# Substitutions in a minibinder against a TIGR02391 family protein

The target is a TIGR02391 family protein from Alphaproteobacteria.

Target sequence: MNPRLPSIGRGAIAVTCDLLEGVETNAEIEGLLLEYGLSDHIESGGSIAKTVLNLKRFAVAHPDHIVQTDFGSKPLPVALIDAAINVAGQRGDLPLWQKLERYLNLDGFALQKRVTAGMFKDDVVITGITIAMPGFVALPEAVSEVDQLLDRYGLYVSQTHLSSAKENITQEDWEAANSQCRTFLEALTDGIADLLFPDEAASLPAGLSKRQLLAKHGFLSREKHEFGDGNGQTFLPGLAKLLHPDGAHPGISTQHDAMFRLQLVVVTARWLLKRLEAGRPTVN

Starting binder: SKRKEEKRYVQQLKSLVYGLRQIVEDSPEGGEEELYSALEEPQEVFEELEEVFDDDDDDDDDDDDDEEIIEELFIKFYKKMRKFLSILLKFLR

Structure prediction before any mutation:
Amino acid sequence: MNPRLPSIGRGAIAVTCDLLEGVETNAEIEGLLLEYGLSDHIESGGSIAKTVLNLKRFAVAHPDHIVQTDFGSKPLPVALIDAAINVAGQRGDLPLWQKLERYLNLDGFALQKRVTAGMFKDDVVITGITIAMPGFVALPEAVSEVDQLLDRYGLYVSQTHLSSAKENITQEDWEAANSQCRTFLEALTDGIADLLFPDEAASLPAGLSKRQLLAKHGFLSREKHEFGDGNGQTFLPGLAKLLHPDGAHPGISTQHDAMFRLQLVVVTARWLLKRLEAGRPTVN
Amino acid sequence: SKRKEEKRYVQQLKSLVYGLRQIVEDSPEGGEEELYSALEEPQEVFEELEEVFDDDDDDDDDDDDDEEIIEELFIKFYKKMRKFLSILLKFLR
Repeated sequence: MNPRLPSIGRGAIAVTCDLLEGVETNAEIEGLLLEYGLSDHIESGGSIAKTVLNLKRFAVAHPDHIVQTDFGSKPLPVALIDAAINVAGQRGDLPLWQKLERYLNLDGFALQKRVTAGMFKDDVVITGITIAMPGFVALPEAVSEVDQLLDRYGLYVSQTHLSSAKENITQEDWEAANSQCRTFLEALTDGIADLLFPDEAASLPAGLSKRQLLAKHGFLSREKHEFGDGNGQTFLPGLAKLLHPDGAHPGISTQHDAMFRLQLVVVTARWLLKRLEAGRPTVN
Repeated sequence: SKRKEEKRYVQQLKSLVYGLRQIVEDSPEGGEEELYSALEEPQEVFEELEEVFDDDDDDDDDDDDDEEIIEELFIKFYKKMRKFLSILLKFLR
């Protein structure tokens, strides 16, 4: 057993099965069941849709089921993704592929694609699946959502720092990535303070004073220990202390540390931006 | 020294873990059981890590076995925390 490999989740399995409805004939889906040795576990429903529903129920209930293929044994979810690529991979622009991609990204996987420019739209072909590269943030859906919210609210300084942090990680420049994560969080809280309270924030220095302004107005809750003066026993001051440049982490990998810091700031940013969105709905 | 830098880092992590625990405990929503369960694993690892440094009041720094244990605990902590953060994303608003 390889505990370092991520596993494919229930949502990804369900969408993969939905892609298999793209077969042309019932004989094709029944042939797939026979090829994978699933005919004893899954009844044909007499139609593509009913057979796929039965397959979906089995696969969601038995994600660790092993099937034998011409290329060796593999977990059922992996085999089903291979089958979906054969059935619908040439139509990689289908909305179901985008939905599957989101679930796979959360599970720690990435879709492999070939994109070719077309006259009216790009041609997208799904060619495979791979484990997400170590240089990417472990929560890529959250990263994409944060980037969209930063753009929506005009928080471009923060957006630039987040992009730089991600780029530094892909280039294995861990110290630069750590610096960008710290600056990203500072720019984010500064930007939110400037956005929500522009007159008061204009007279304040960056950093702590602007976070205190956010706490004064209740954007950061002192009662829920999101922010407090001194000691570092509240969330944001503790995070800020952690994000300062460190001289050494002799018991940990600099890659693990940089990835951890990025994950922390992305989760924190999403939290703050969703709070901003809830209090200030906008259409940009 | 190296051990003192590790102790400083553990104190910084303590502030983070404490803050996250408070956010989970103050959550009014019905998802608290999943969040508590997800937080238990990294908290247990952090408590082990904390124990290594709580008794380190002297200069006993020639034990290479302690260094390997510390490294394994940090890596384990990060892996468990990654899982927790993924779950936390579902519940923060």

All structures here are computed, and every verdict on binding comes from a predicted interface score rather than a measurement.

## Step 1: G19→V and R93→L

Binder G19, in helix 1, only grazes target F235, and R93, at the binder's C-terminus, only grazes target K274. With both replaced, the design is inferior by the score. The model cannot place this variant on the target with confidence, so there are no reliable contacts to interpret and neither substitution can be singled out. The starting design remains the incumbent.

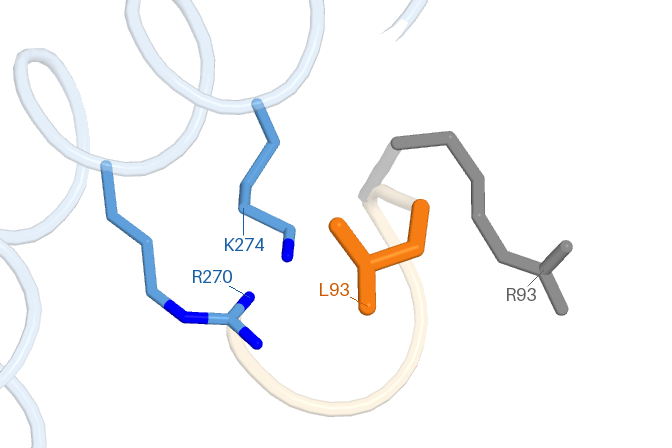
R93→L near target R270 and K274, with the old side chain in gray, the new one in orange and target residues in blue. Here and below, any dashes link polar atoms that lie close in one sampled model; a bond that most other predictions lack is treated as absent in the text.

## Step 2: Q12→K

Q12, in binder helix 1, rests against target K241 and L242 and hydrogen-bonds to the K241 backbone. The modelled interaction gets stronger with lysine, and this design becomes the incumbent.

K12 keeps the packing but gives up the hydrogen bond, so the contacts alone don't explain the gain. One possibility is that its positive charge suits the nearby target D246.

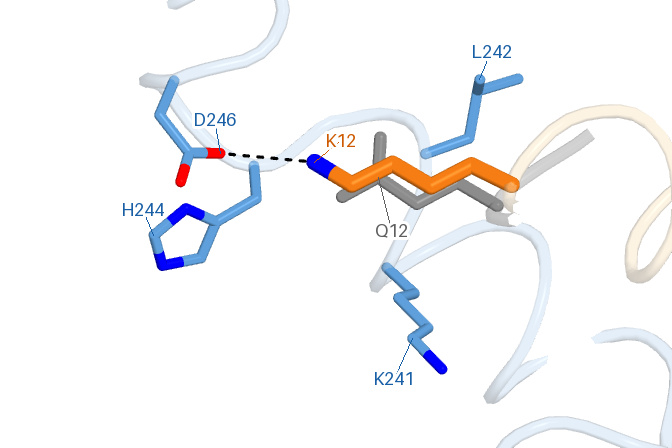
Q12→K beside target K241, L242, H244 and D246.

## Step 3: K12→L and E71→P

Binder K12 lies against target K241 and L242, while E71, in helix 3, brushes target G251 and S253. The pair is predicted to be harmful and is dropped.

L12 packs where lysine did, and P71 still brushes G251. Elsewhere, some packing is gained, but binder Y9 loses its hydrogen bond to target D257, and binder Q22 and D26 lose their packing on target H225 and K224. Proline tends to distort helices and leucine removes the charge at position 12, so either could be responsible.

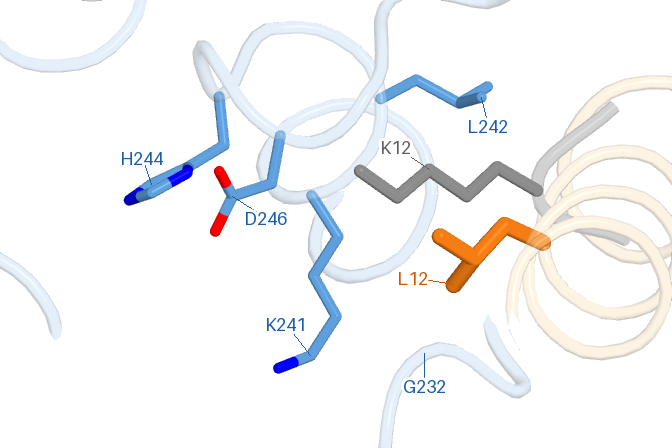
K12→L with target K241, L242, H244 and D246.

## Step 4: L16→H and E34→L

L16, in binder helix 1, sits in a hydrophobic patch formed by target F235, L239, F260 and L264. E34, in helix 2, has no consistent contact with the target. This variant is expected to be a much weaker binder, and the incumbent stays.

H16 occupies much the same patch, touching L242 instead of F260, and binder K12 comes away from target K241 and L242. Burying a polar ring among nonpolar side chains is the likely cost. L34 makes no steady contact either, though an effect on the binder's fold can't be excluded.

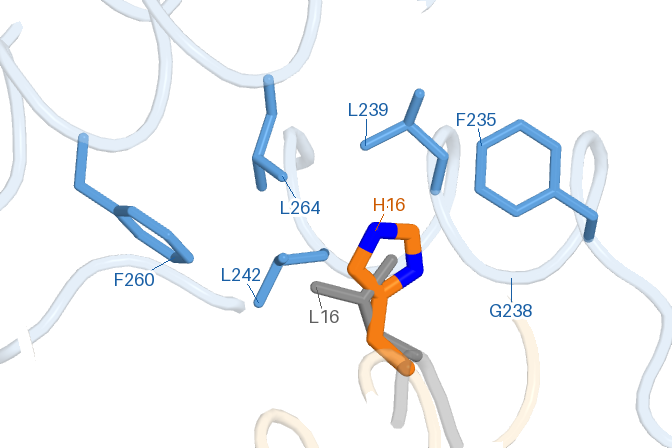
L16→H among target F235, L239, L242, F260 and L264.

## Step 5: L13→W

Binder L13, a turn before L16 on helix 1, contacts target L242 and F260. Tryptophan here is far inferior by the score and is not kept.

W13 retains both partners and also reaches target L264, but other binder residues lose their hold: K12 on target K241, L16 on F260 and L85 on Q263. The large ring probably props the surfaces apart, costing more than its extra contact provides.

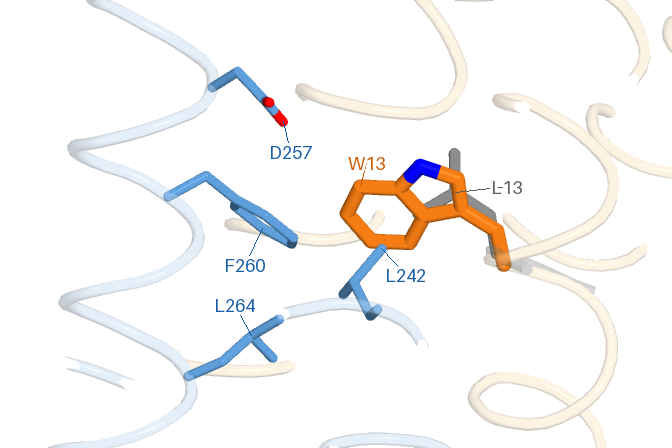
L13→W next to target L242, D257, F260 and L264.

## Step 6: L13→F and I75→A

Binder L13 again starts against target L242 and F260, and I75, in helix 3, leans on target H256. The modelled interaction gets weaker, leaving the incumbent in place.

The binder shifts on the target. F13 keeps only L242, and A75 touches G251 instead of H256. Binder D26 gains a salt bridge to target R275, but the Y9 hydrogen bond to target D257 and the L16 contact with target F260 disappear. Together with step 5, this suggests that aromatics fit poorly at position 13, although shrinking I75 may contribute.

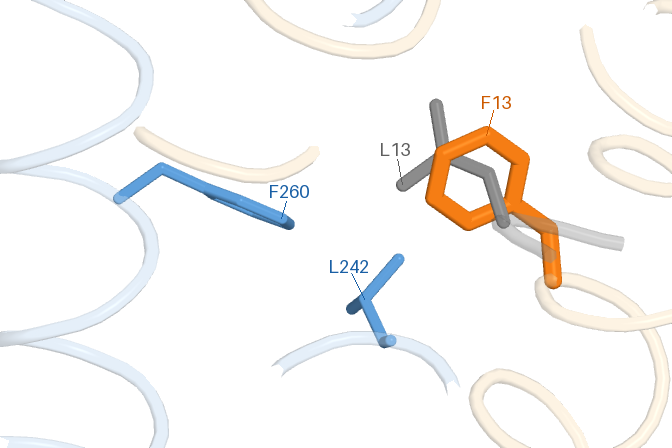
L13→F facing target L242 and F260.

## Step 7: S27→Y and L89→D

S27, in the loop after binder helix 1, makes no lasting target contact. L89, late in helix 3, packs against target A138, A142 and V267. The new design is superior by the score, and both substitutions are carried forward.

D89 stays against V267 and engages target R270 through packing, a salt bridge and a backbone hydrogen bond. Binder Y9 also gains a hydrogen bond to target R261. Y27 has no steady contact in this model, so pairing an acid with R270 is the more visible explanation, but the two substitutions are not tested separately.

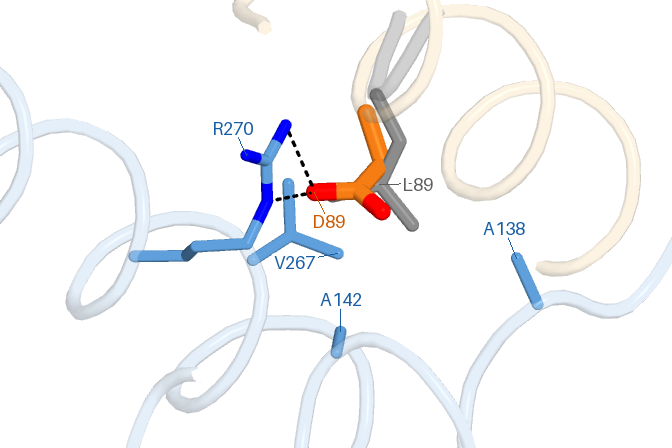
L89→D with target A138, A142, V267 and R270.

## Step 8: G19→L and E67→H

Binder G19 skims target Q233, T234 and F235, and E67, in helix 3, makes no regular contact. Together the substitutions are predicted to be helpful, giving a new incumbent.

L19 packs against Q233, T234, F235 and G238, whereas H67 merely grazes target G251. Binder D26 also gains a backbone hydrogen bond with target K224. Leucine plausibly fills space that glycine left empty, and it favors a helix more than glycine does. The valine tried in step 1 is shorter and less suited to helices, but both come with a second substitution, so the comparison is only suggestive.

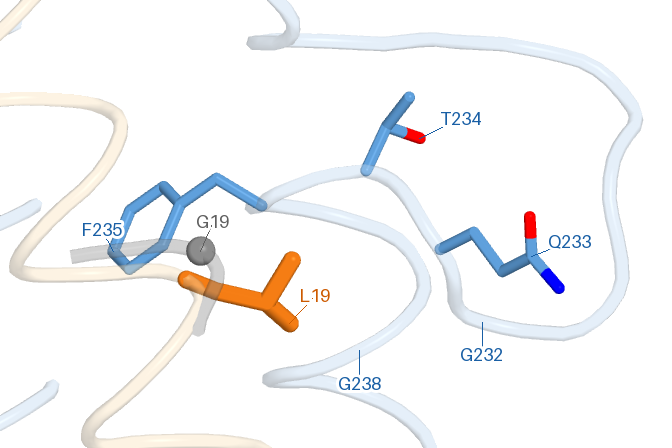
G19→L against target Q233, T234, F235 and G238.

## Step 9: Y78→F and L85→F

Both positions lie in binder helix 3. Y78 contacts target I252, H256, D257 and F260 and hydrogen-bonds to D257, while L85 contacts target F260, Q263 and L264. The modelled interaction gets much weaker, and the pair is discarded.

Without the hydroxyl, F78 cannot bond to D257, and it also loses I252. F85 adds a contact with V267, but binder Y9 loses its hydrogen bond to target R261. Depriving an interface aspartate of a partner is probably costly, and crowding by F85 could add to that.

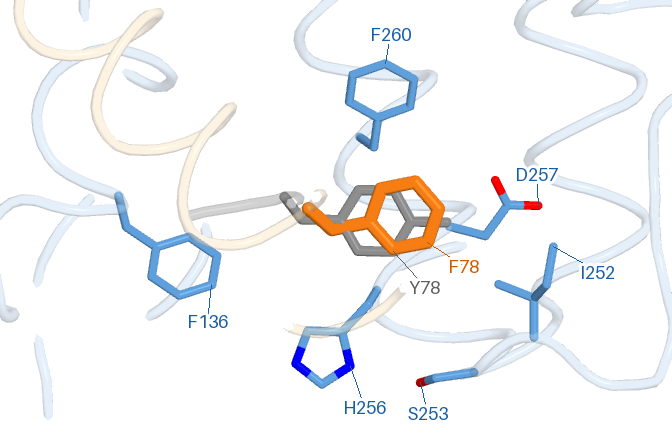
Y78→F near target I252, H256, D257 and F260.

## Step 10: I23→F and I75→V

I23, near the end of binder helix 1, touches target F235 and W271, and binder I75 touches target H256. By the score, this combination is inferior to the incumbent, which stands.

F23 and V75 keep the same partners. However, binder L13 loses target F260, and binder D26 loses its backbone hydrogen bond with target K224. A slight change in how helix 1 sits could account for both, though this step cannot say which substitution causes it.

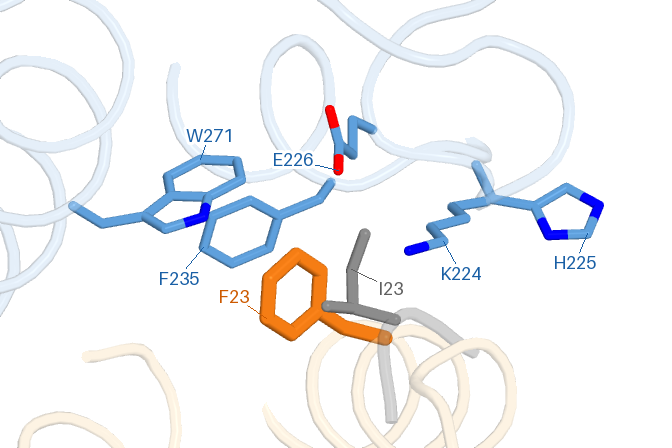
I23→F beside target K224, F235 and W271.

## Step 11: S15→F and I23→F

S15, in binder helix 1, has no persistent contact in the incumbent, and I23 lies against target F235 and W271. The result is expected to be a weaker binder and is set aside.

F15 reaches target G232 and Q233, and F23 holds the contacts isoleucine had. Earlier on the helix, binder Y9 loses packing on target L242 and D257, and L13 again loses target F260. The new surface contact apparently does not make up for that loosening.

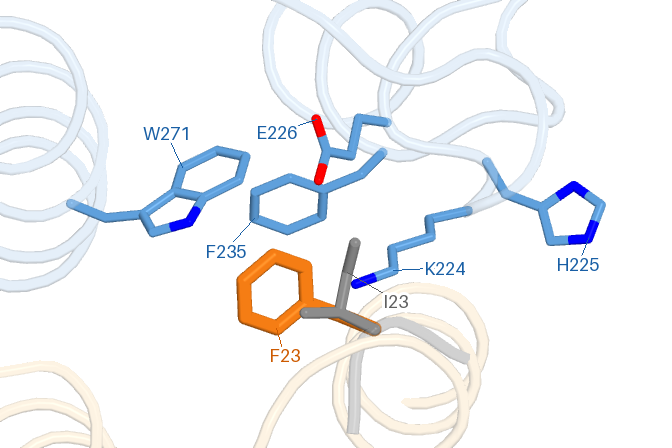
I23→F with target H225, E226, F235 and W271.

## Step 12: I23→F

Here binder I23, with its contacts to target F235 and W271, is replaced alone. The substitution is predicted to be harmful, so isoleucine stays.

F23 finds no new partner. Binder K12 gains a hydrogen bond to the target L242 backbone, but Y9 and L13 lose the same packing as in step 11. Phenylalanine at 23 is thus enough to lower the prediction and may explain the previous two results. Its bulk probably nudges helix 1 out of position.

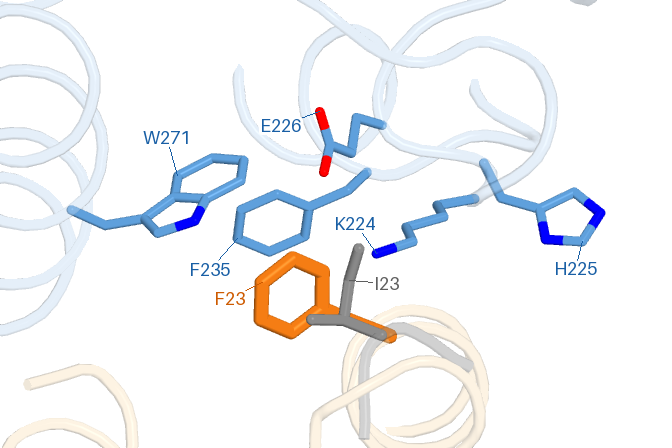
I23→F by target F235 and W271.

## Step 13: Q22→I

Q22, in binder helix 1, rests on target H225. With isoleucine there, the modelled interaction gets weaker, and the incumbent is unchanged.

I22 still touches H225, but binder I23 loses target W271, L13 loses target F260, and D26 loses its backbone hydrogen bond with target K224. Binder R93 also comes close to target R270, bringing like charges together. A flexible, polar side chain may suit this edge better than a stiff, branched one.

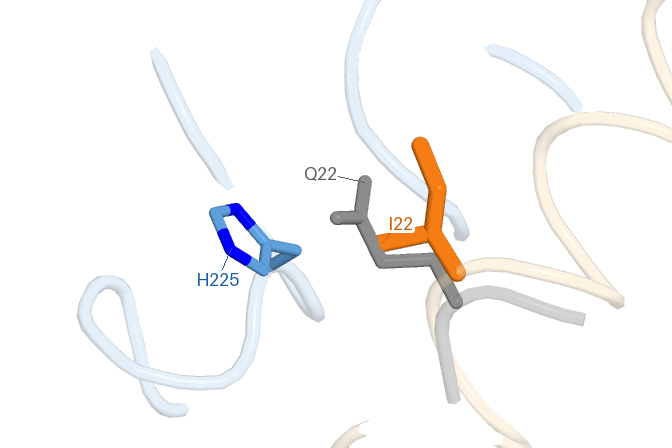
Q22→I next to target H225.

## Step 14: S15→F and Y18→W

Neither S15 nor Y18, both in binder helix 1, contacts the target consistently. The double substitution is far inferior by the score and is not adopted.

F15 lies against target G232 and Q233, while W18 just brushes Q233. Binder L19 loses its own packing on Q233, Q22 loses target H225, and Y9 loses packing on target D257. The two large rings may crowd this target loop and displace better contacts, though their individual effects are unresolved.

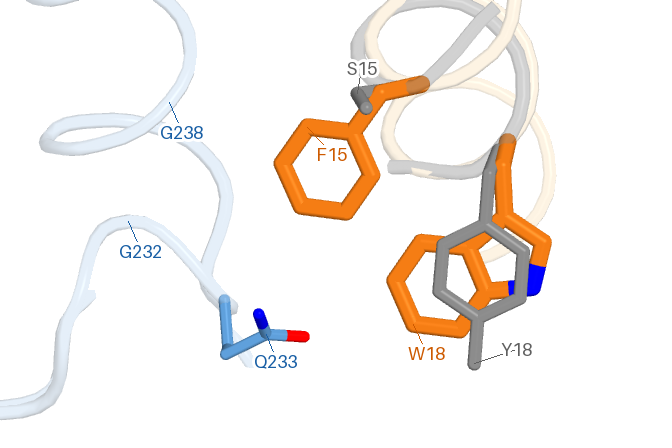
S15→F and Y18→W near target G232, Q233 and G238.

## The resulting design

The best design is the incumbent from step 8, carrying Q12→K, G19→L, S27→Y, E67→H and L89→D. It has a confidently modelled interface and is expected to be a much stronger binder than the start.

Final binder: SKRKEEKRYVQKLKSLVYLLRQIVEDYPEGGEEELYSALEEPQEVFEELEEVFDDDDDDDDDDDDDHEIIEELFIKFYKKMRKFLSILDKFLR

In this model, binder K12 forms a salt bridge with target D246. Binder Y27, which had no steady contact when introduced, packs on target K224 and W271 and hydrogen-bonds to E226 and R275.

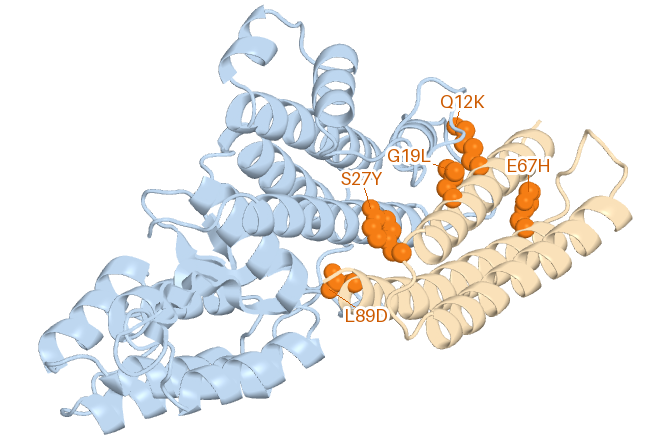
The whole final complex, with the target in pale blue, the binder in pale orange and side chains that differ from the start as orange spheres.

## What this target wants from a binder

The predictions favor aliphatic side chains along binder helix 1. L13 and L16 cover target L242, F260 and L264, L19 lies over Q233 to F235, and I23 meets F235 and W271. Helix 3 completes this hydrophobic surface with M81, L85 and L92.

Around that core, they favor specific polar partners: binder Y9 and Y78 hydrogen-bonding to target D257, lysine at 12 near target D246, an acid at 89 facing target R270, and glutamine at 22 beside target H225. The preferences at 16, 19, 78, 85 and 89 rest on paired substitutions and are less certain, and Y9 is never varied.

They disfavor aromatics at binder positions 13 and 23 and, more tentatively, a polar ring at 16, proline at 71, and large rings at 15 and 18. Added bulk is part of a predicted gain where glycine leaves room, but enlarging a residue that already packs well tends to cost contacts elsewhere.